Variants of a Nanobody Against 4,5-Dioxygenase

The target was 4,5-dioxygenase: MQRIKGYHAHVYFDASTIDQARVLCEEASRLFPLKMGRVHERPVGPHPDWSCQLSFDPQYIGVVLPWLALYRKGLVIFLHPNTGDELADHTDHAIWMGAMRPLDLSVF

The starting binder was a nanobody, numbered sequentially along its chain: QLQLVETGGGLVKPGGSLRLSCVVSGFTFSTAFLAWVRQAPGKELEWVSSIFVGLDVTYYEDSVKGRFTISTDNAKNTLYLQMSSLKPEDTAVYYCARAKKALLKDIGKFDHWGQGTQVTVSS

Structure prediction before any mutation:
């Protein structure tokens, strides 16, 4: 049986929304036991936009996911599990809030 | 200044009901993560139920699921535990507790505790 070892939520933004995204990620980090990554001001990895990664254990999905849905206020969020299958995690297992964005899958 | 005060404990017969209350002050209630934790005589602390107040998201230990209901009255800064179908094994001191983050059931990470209220289920 495949197990989810954790989750990543990538908050997407651009130069006009970076302050909003930073505030969202910092508030999530204060409320939930999660790790806030670097606020990237360029596309990194598979991500087409600027982004910030939030990482958390599987037991917190039931509070983090709905909180992000309610407070993202138009920001696009790409959320996925970590199962050990990176390609599937970014495709078949992906959860998108707001819009879907084209990922660069060649990095897998 | 942060305070949690439990009330509502007492003696009840098996099959009976009680409602515990926990009045909270000294922090923002609407985004709080709150829990009920109990300790039976001679036993370790046991997590019972948690609520993330801001989303009204609730969690229950398996043995109380369907019998206990955690809830809040945000206007009164009060956490409740409605207990029904009580059994002798529910006999314990019941504590309300708070965590800075939504930790669900990690008892070691709750940083503020009430003094507890005794619940005794006996014929």
């Amino acid at each position: 049986m495949q197990r989810i070892k954790g989750y990543h939520a990538h908050v997407y933004f651009d130069a006009s929304t970076i302050d909003q995204a930073r505030v969202l990620c910092e508030e999530a980090s204060r409320l939930f036991p999660l790790k806030m990554g670097r606020v990237h001001e360029r596309p990194v990895g598979p991500h087409p936009d600027w982004s910030c990664q939030l990482s958390f254990d599987p037991q917190y999905i039931g509070v983090v996911l709905p909180w992000l849905a309610l407070y993202r206020k138009g920001l696009v969020i790409f959320l996925h599990p970590n199962t050990g299958d990176e390609l599937a995690d970014h495709t078949d297992h992906a959860i998108w809030m707001g819009a879907m964005r084209p990922l660069d899958l060649s990095v897998f | 200044q942060l305070q949690l005060v439990e009330t509502g404990g007492g003696l009840v017969k098996p099959g009976g009901s009680l409602r515990l209350s926990c009045v909270v002050s000294g922090f923002t209630f609407s985004t709080a993560f709150l829990a009920w934790v109990r300790q039976a005589p001679g036993k370790e602390l046991e997590w019972v139920s948690s609520i993330f107040v801001g989303l009204d998201v609730t969690y229950y230990e398996d043995s109380v699921k369907g019998r206990f209901t955690i809830s809040t009255d945000n206007a009164k800064n009060t956490l409740y535990l409605q207990m029904s179908s009580l059994k002798p094994e529910d006999t314990a001191v019941y504590y309300c507790a708070r965590a800075k983050k939504a930790l669900l059931k990690d008892i070691g990470k709750f940083d503020h505790w009430g003094q507890g209220t005794q619940v005794t289920v006996s014929s």

All structures and binding outcomes described here were computed rather than measured.

The first mutant carried L104M in the binder's CDR3 loop, where Leu104 lay against the target's Gln59 and Tyr60. Compared with the starting design, it gave about the same predicted binding. Methionine kept the contact with Gln59 but not Tyr60, and binder Phe52 lost its packing against target Trp67. A nonpolar side chain of similar size was apparently an adequate substitute, but it offered no advantage. The starting design remained the incumbent, the best design so far and the parent of the next mutant.

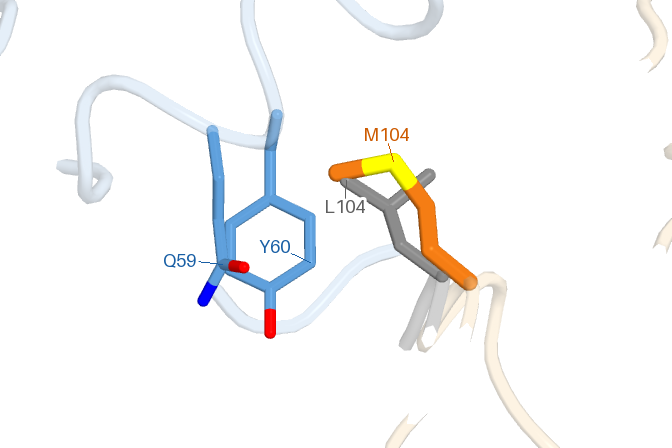
L104M beside target Gln59 and Tyr60, with the old side chain in gray, the new one in orange and the target residues in blue. In every panel, a dashed line is a polar contact in that particular model; some don't hold up in repeat predictions, and the text doesn't count them.

The next mutant combined F52Y in CDR2 with K101W in CDR3. Phe52 had touched the target's Phe32, Val63 and Trp67, while Lys101 had hydrogen-bonded to the backbone of target Ser29 and run alongside Arg30, Leu31, Phe32 and Pro33. The pair appeared to impair modelled binding. The binder could not be placed reliably, so its new contacts were unknown. Either a hydroxyl among nonpolar groups or the loss of the lysine's hydrogen bond could have been responsible.

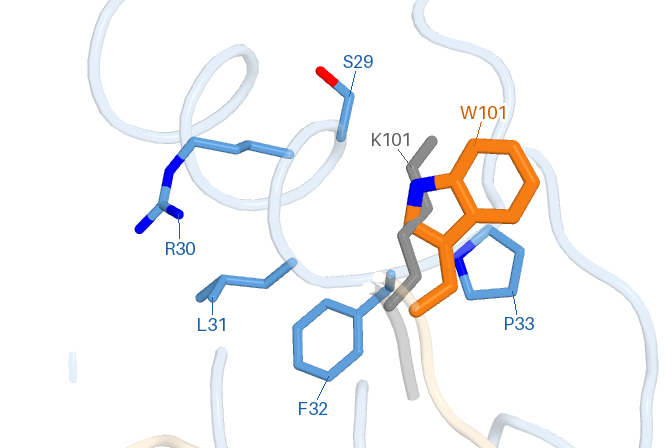
K101W with target residues Ser29 through Pro33.

K101W was then paired with Y59S, replacing both the hydrogen-bonding lysine and a CDR2 tyrosine that rested on target Val63. Following these mutations, the complex was predicted to be less stable than the incumbent's. Again no dependable arrangement emerged. The shared tryptophan fell under suspicion, although exchanging an aromatic ring for a small serine might have carried its own cost.

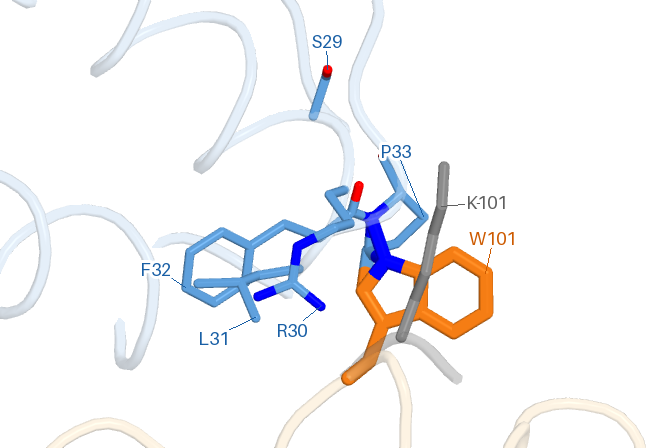
K101W in the mutant also carrying Y59S, shown with target Ser29 through Pro33.

Another mutant joined F52V with K101F, shrinking the side chain that met target Phe32, Val63 and Trp67 and putting a ring in place of the lysine that reached Ser29. It produced looser predicted binding than the incumbent. Its position on the target was uncertain. Valine may have been too short to span the same surface, and phenylalanine had no side-chain hydrogen-bond donor, but the two effects could not be separated.

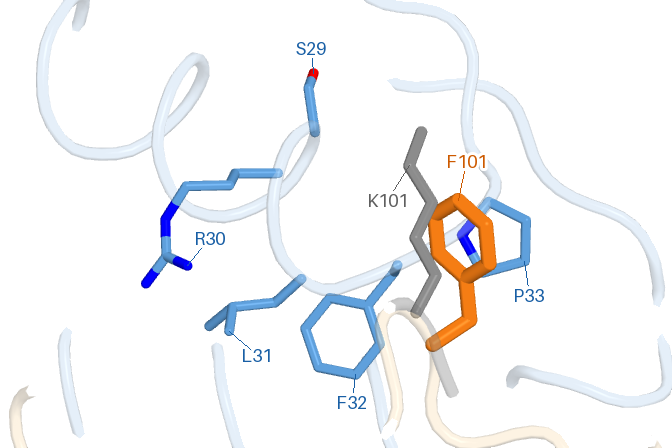
K101F in the mutant also carrying F52V, shown with target Ser29 through Pro33.

K101F was also made alone, changing only the residue that lay along the target from Ser29 to Pro33. This mutation was predicted to impair binding. Although it yielded no trustworthy pose, it showed that replacing the lysine was enough to incur a penalty. Lysine probably suited this helix end because its flexible hydrocarbon stem could follow the surface while its amino group bonded to the backbone, a combination that neither aromatic replacement was likely to reproduce.

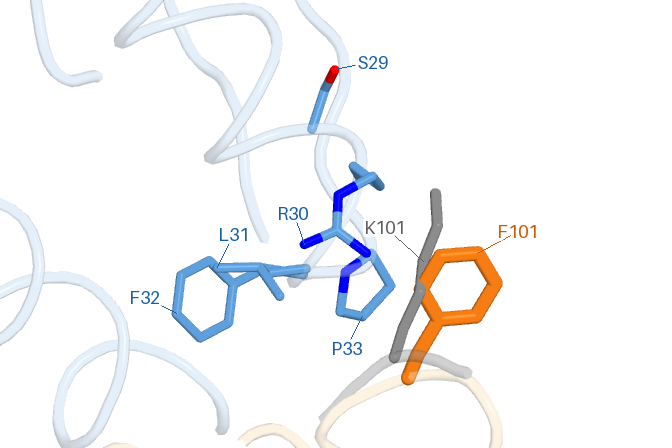
The single mutation K101F with target Ser29 through Pro33.

In CDR1, T31V replaced a threonine that only grazed the target's Leu31. Following the mutation, the modelled complex was about as stable as before. Valine made the same marginal contact, which suggested that exchanging a hydroxyl for a methyl group mattered little at this edge of the interface. The starting design was retained.

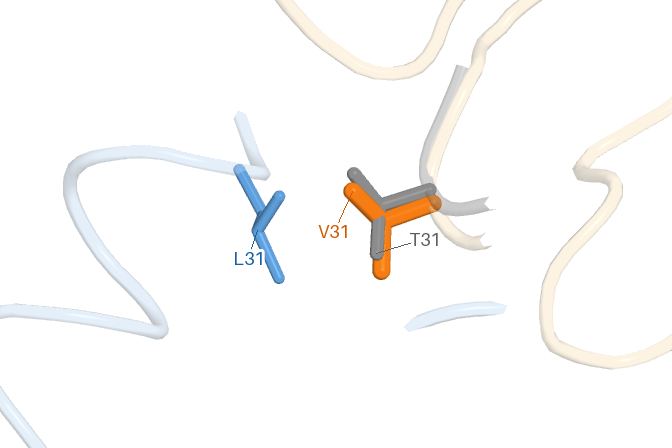
The binder mutation T31V near target Leu31.

A102V enlarged a CDR3 alanine that touched target Phe32 and formed a backbone-to-backbone hydrogen bond with target Leu31. It produced tighter predicted binding than the starting design and became the incumbent. Valine kept both interactions, while binder Phe52 ceased to pack against target Val63. No new partner accounted for the gain. The added methyl groups may have filled space beside Phe32, or the β-branched side chain may have steadied the hydrogen-bonded backbone.

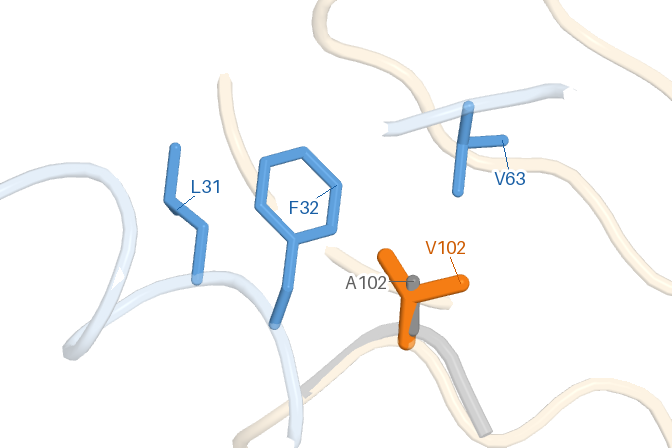
A102V with target Leu31, Phe32 and Val63.

On this background, Y59Q was combined with V102F. Tyr59 now only brushed target Val63, and Val102 engaged target Leu31 and Phe32. The mutations appeared to weaken computed binding. Gln59 found no consistent partner. Phe102 kept the backbone hydrogen bond and reached beyond Phe32 to target Tyr60 and Val63, but binder Phe52 lost its packing on target Trp67, as did binder Leu55 on target Pro66. The large ring may have displaced CDR2, though a contribution from Y59Q could not be excluded.

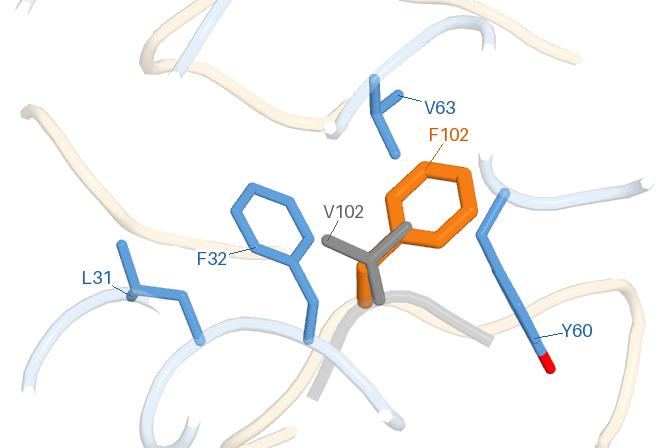
V102F with target Leu31, Phe32, Tyr60 and Val63.

L104K introduced a positive charge where leucine had rested against the target's Gln59 and Tyr60. Following this mutation, the complex was predicted to be much less stable, and the binder had no well-defined placement. Because the similarly flexible methionine had been tolerated, charge was the likelier cause. An ammonium group is costly to remove from water unless a suitable partner compensates for it.

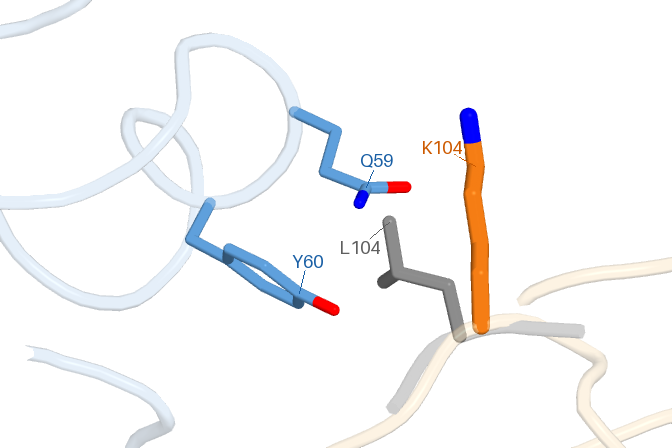
L104K with target Gln59 and Tyr60.

The next mutant carried L55I, at a CDR2 leucine touching target Pro66 and Trp67, and V102A, which restored alanine beside target Leu31 and Phe32. Compared with the incumbent, it gave looser predicted binding. Ile55 kept the leucine's partners and added target Val63 and Leu70, Ala102 kept the valine's interactions, and binder Phe52 regained Val63. The broader contacts thus did not explain the result. Giving up Val102 was a plausible cause, and the separate effect of L55I remained unknown.

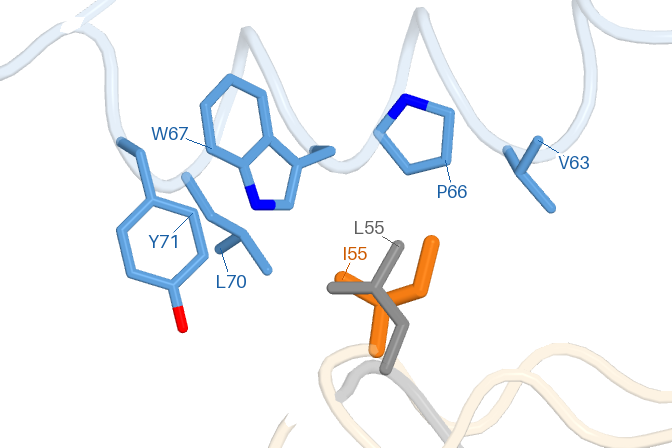
L55I with target Val63, Pro66, Trp67, Leu70 and Tyr71.

F52H exchanged the phenyl ring lying against target Phe32 and Trp67 for an imidazole. In the models it appeared to impair binding severely. No reliable contacts could be assigned, but the result suggested that aromatic character alone was insufficient here. Histidine is smaller and more polar than phenylalanine, and was probably a poor match for this hydrophobic patch.

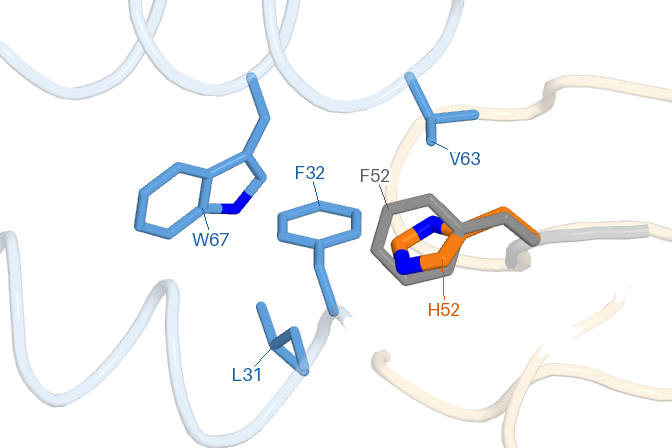
The F52H mutant laid onto the incumbent's pose, with target Leu31, Phe32, Val63 and Trp67.

F52G removed altogether the side chain that met target Phe32 and Trp67. The resulting complex was predicted to be far less stable than the incumbent's, and its geometry was unresolved. Glycine presumably left the patch uncovered and may also have loosened the binder's backbone. Together with F52H, this pointed to a need for a large nonpolar group at position 52.

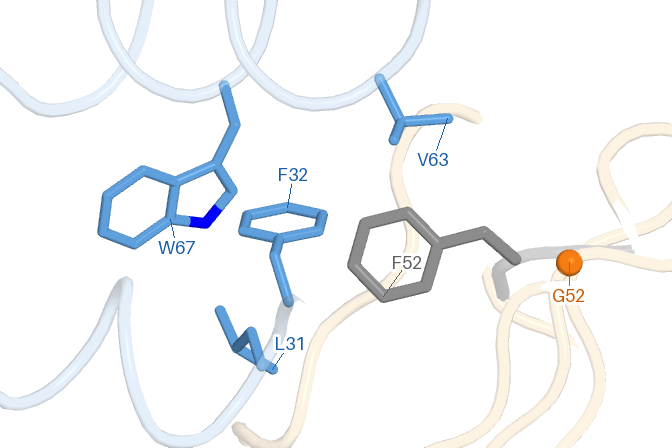
F52G with target Leu31, Phe32, Val63 and Trp67.

L103F altered a CDR3 leucine that, in the incumbent, made only glancing contact with target Pro33 and Tyr60. It produced much tighter predicted binding, and the mutant, carrying both Val102 and Phe103, became the incumbent. Phenylalanine now packed against Pro33 in the target's loop. Aromatic faces associate favorably with the C–H groups of a proline ring, which offered a likely explanation for the gain.

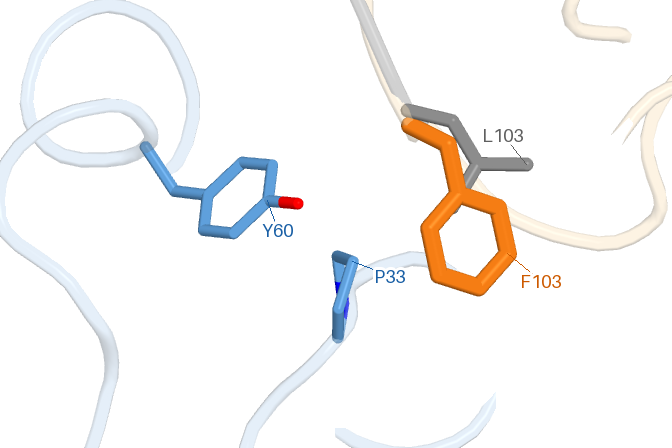
L103F with target Pro33 and Tyr60.

F103M then replaced the ring on target Pro33 with a flexible, sulfur-containing chain. The mutation was predicted to impair binding. Methionine still lay against Pro33, but binder Lys101 no longer did. Merely reaching the proline seemed not to be enough, and the broad, rigid face of phenylalanine probably served better than either methionine or leucine.

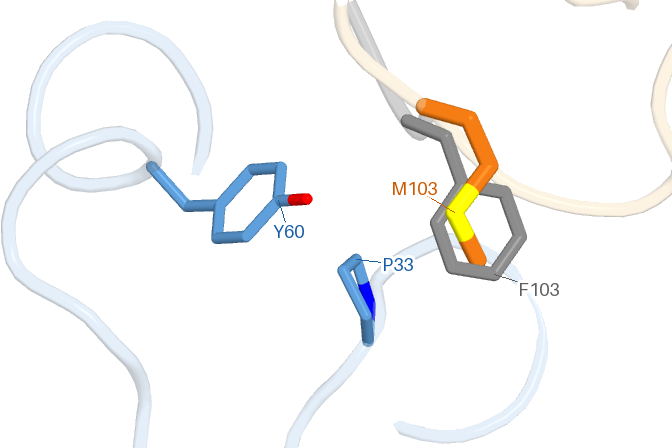
F103M with target Pro33 and Tyr60.

V57I and L104I were introduced together. Val57 in CDR2 had touched target Val63, and Leu104 had touched target Gln59 and Tyr60. Following these mutations, the modelled complex was more stable, and both isoleucines were carried forward in the new incumbent. Each kept the partners of the residue it replaced. The extra carbon at position 57 or the shifted branch at position 104 may have improved the fit against this helical surface, but neither mutation was tested alone.

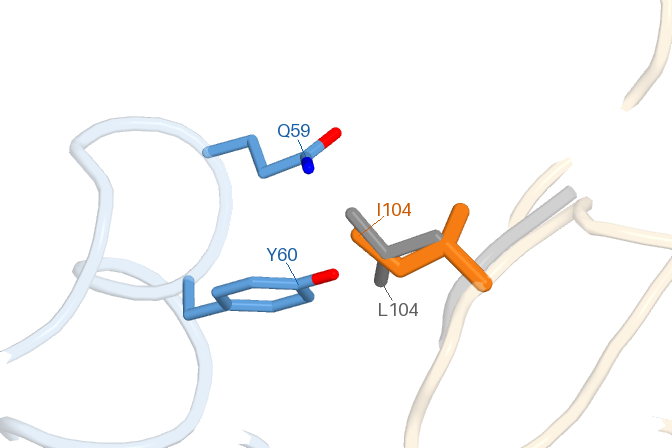
L104I with target Gln59 and Tyr60.

T31L placed a larger nonpolar residue at the CDR1 position where threonine lightly touched the target's Arg30 and Leu31. Relative to the incumbent, it produced looser predicted binding. The new leucine scarcely reached target Leu31, and binder Phe52 lost the packing that it had by then established on that same residue. Since valine had been neutral earlier, the added bulk may have disturbed neighboring contacts without supplying a useful one of its own.

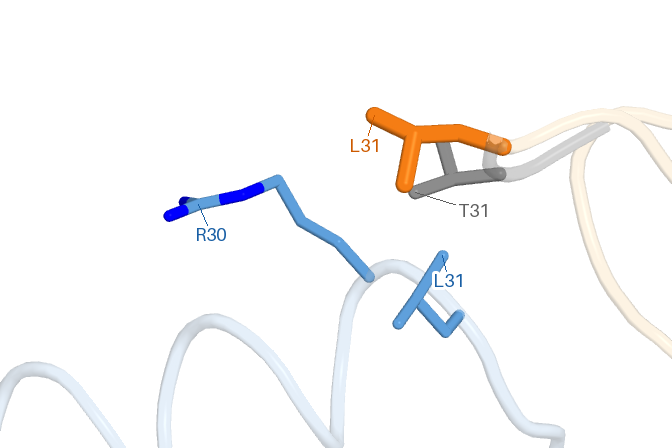
The binder mutation T31L near target Arg30 and Leu31.

F52I was combined with F103R. In the incumbent, Phe52 met the target's Leu31, Phe32, Val63 and Trp67, and Phe103 covered target Pro33. The pair appeared to weaken computed binding greatly, and no credible pose was obtained. Isoleucine offered less surface to the hydrophobic patch, while arginine brought a charge to the proline, so either or both could have caused the loss.

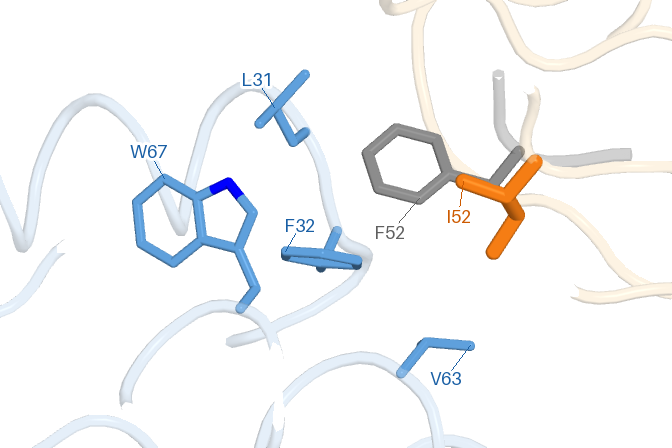
F52I with target Leu31, Phe32, Val63 and Trp67.

V102L lengthened the residue that touched target Phe32 and shared a backbone hydrogen bond with target Leu31. Following the mutation, the complex was expected to be much less stable. Leucine preserved both interactions and added target Val63, but binder Phe52 no longer packed on Leu31. As with Phe102, a longer reach coincided with lost packing at Phe52. The site seemed to prefer the compact, β-branched shape of valine, although the contacts did not fully explain so large a penalty.

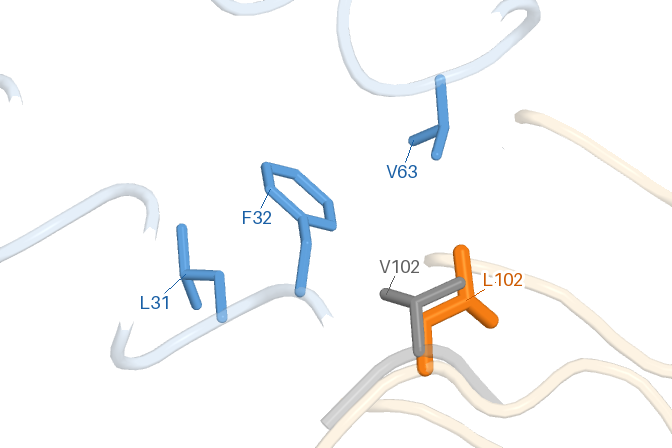
V102L with target Leu31, Phe32 and Val63.

L55Q put a polar amide in place of the leucine resting on target Pro66 and Trp67. Compared with the incumbent, it produced far looser predicted binding. Glutamine only skimmed target Trp67, Leu70 and Tyr71. Binder Phe52 also lost its packing on target Leu31 and Trp67, although binder Val102 gained contact with target Val63. Leu55 and Phe52 probably acted together in covering the nonpolar surface around Trp67, so that a polar substitution at one unsettled the other.

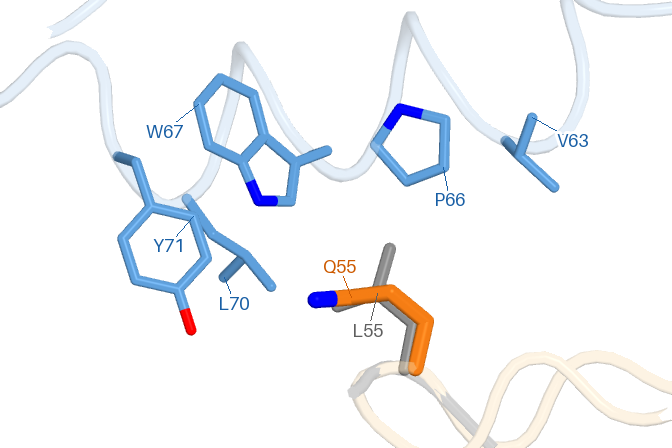
L55Q with target Val63, Pro66, Trp67, Leu70 and Tyr71.

The best design overall carried V57I, A102V, L103F and L104I. It was predicted to bind far better than the starting nanobody, and its interface was modelled with confidence.

Its sequence was: QLQLVETGGGLVKPGGSLRLSCVVSGFTFSTAFLAWVRQAPGKELEWVSSIFVGLDITYYEDSVKGRFTISTDNAKNTLYLQMSSLKPEDTAVYYCARAKKVFIKDIGKFDHWGQGTQVTVSS

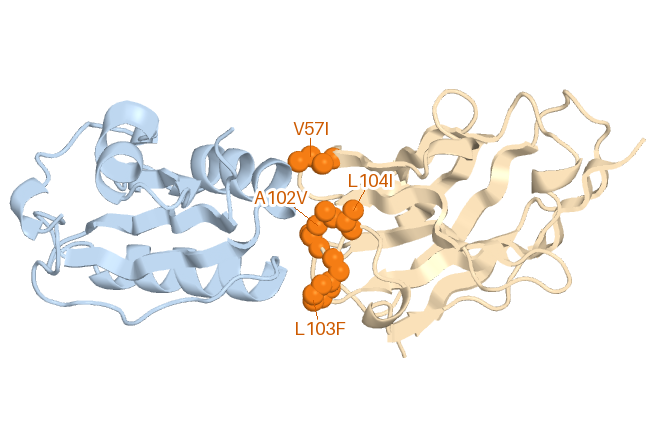
The whole final complex, with the target in pale blue, the binder in pale orange and the side chains that differ from the start as orange spheres.

Taken together, the predictions favored a largely nonpolar interface carried by CDR2 and CDR3. In CDR2 they favored phenylalanine at position 52 against the target's Leu31, Phe32, Val63 and Trp67, supported by a hydrophobic residue such as leucine at 55 against Pro66 and Trp67. In CDR3 they favored lysine at 101 for its hydrogen bond to target Ser29, a compact valine at 102 with its backbone bonded to target Leu31, and a phenyl ring at 103 against target Pro33. Isoleucines at binder positions 57 and 104 were favored as a pair, the first meeting target Val63 and the second target Gln59 and Tyr60.

The predictions argued against histidine or glycine at binder position 52, a polar residue such as glutamine at 55, an aromatic ring at 101, side chains larger than valine at 102, loss of the ring at 103, and a positive charge at 104. Binder position 31, at the periphery, tolerated valine but not the bulkier leucine. Reaching additional target residues was no assurance of better predicted binding, and the favored mutations were nonpolar changes of size or shape at positions already facing the target.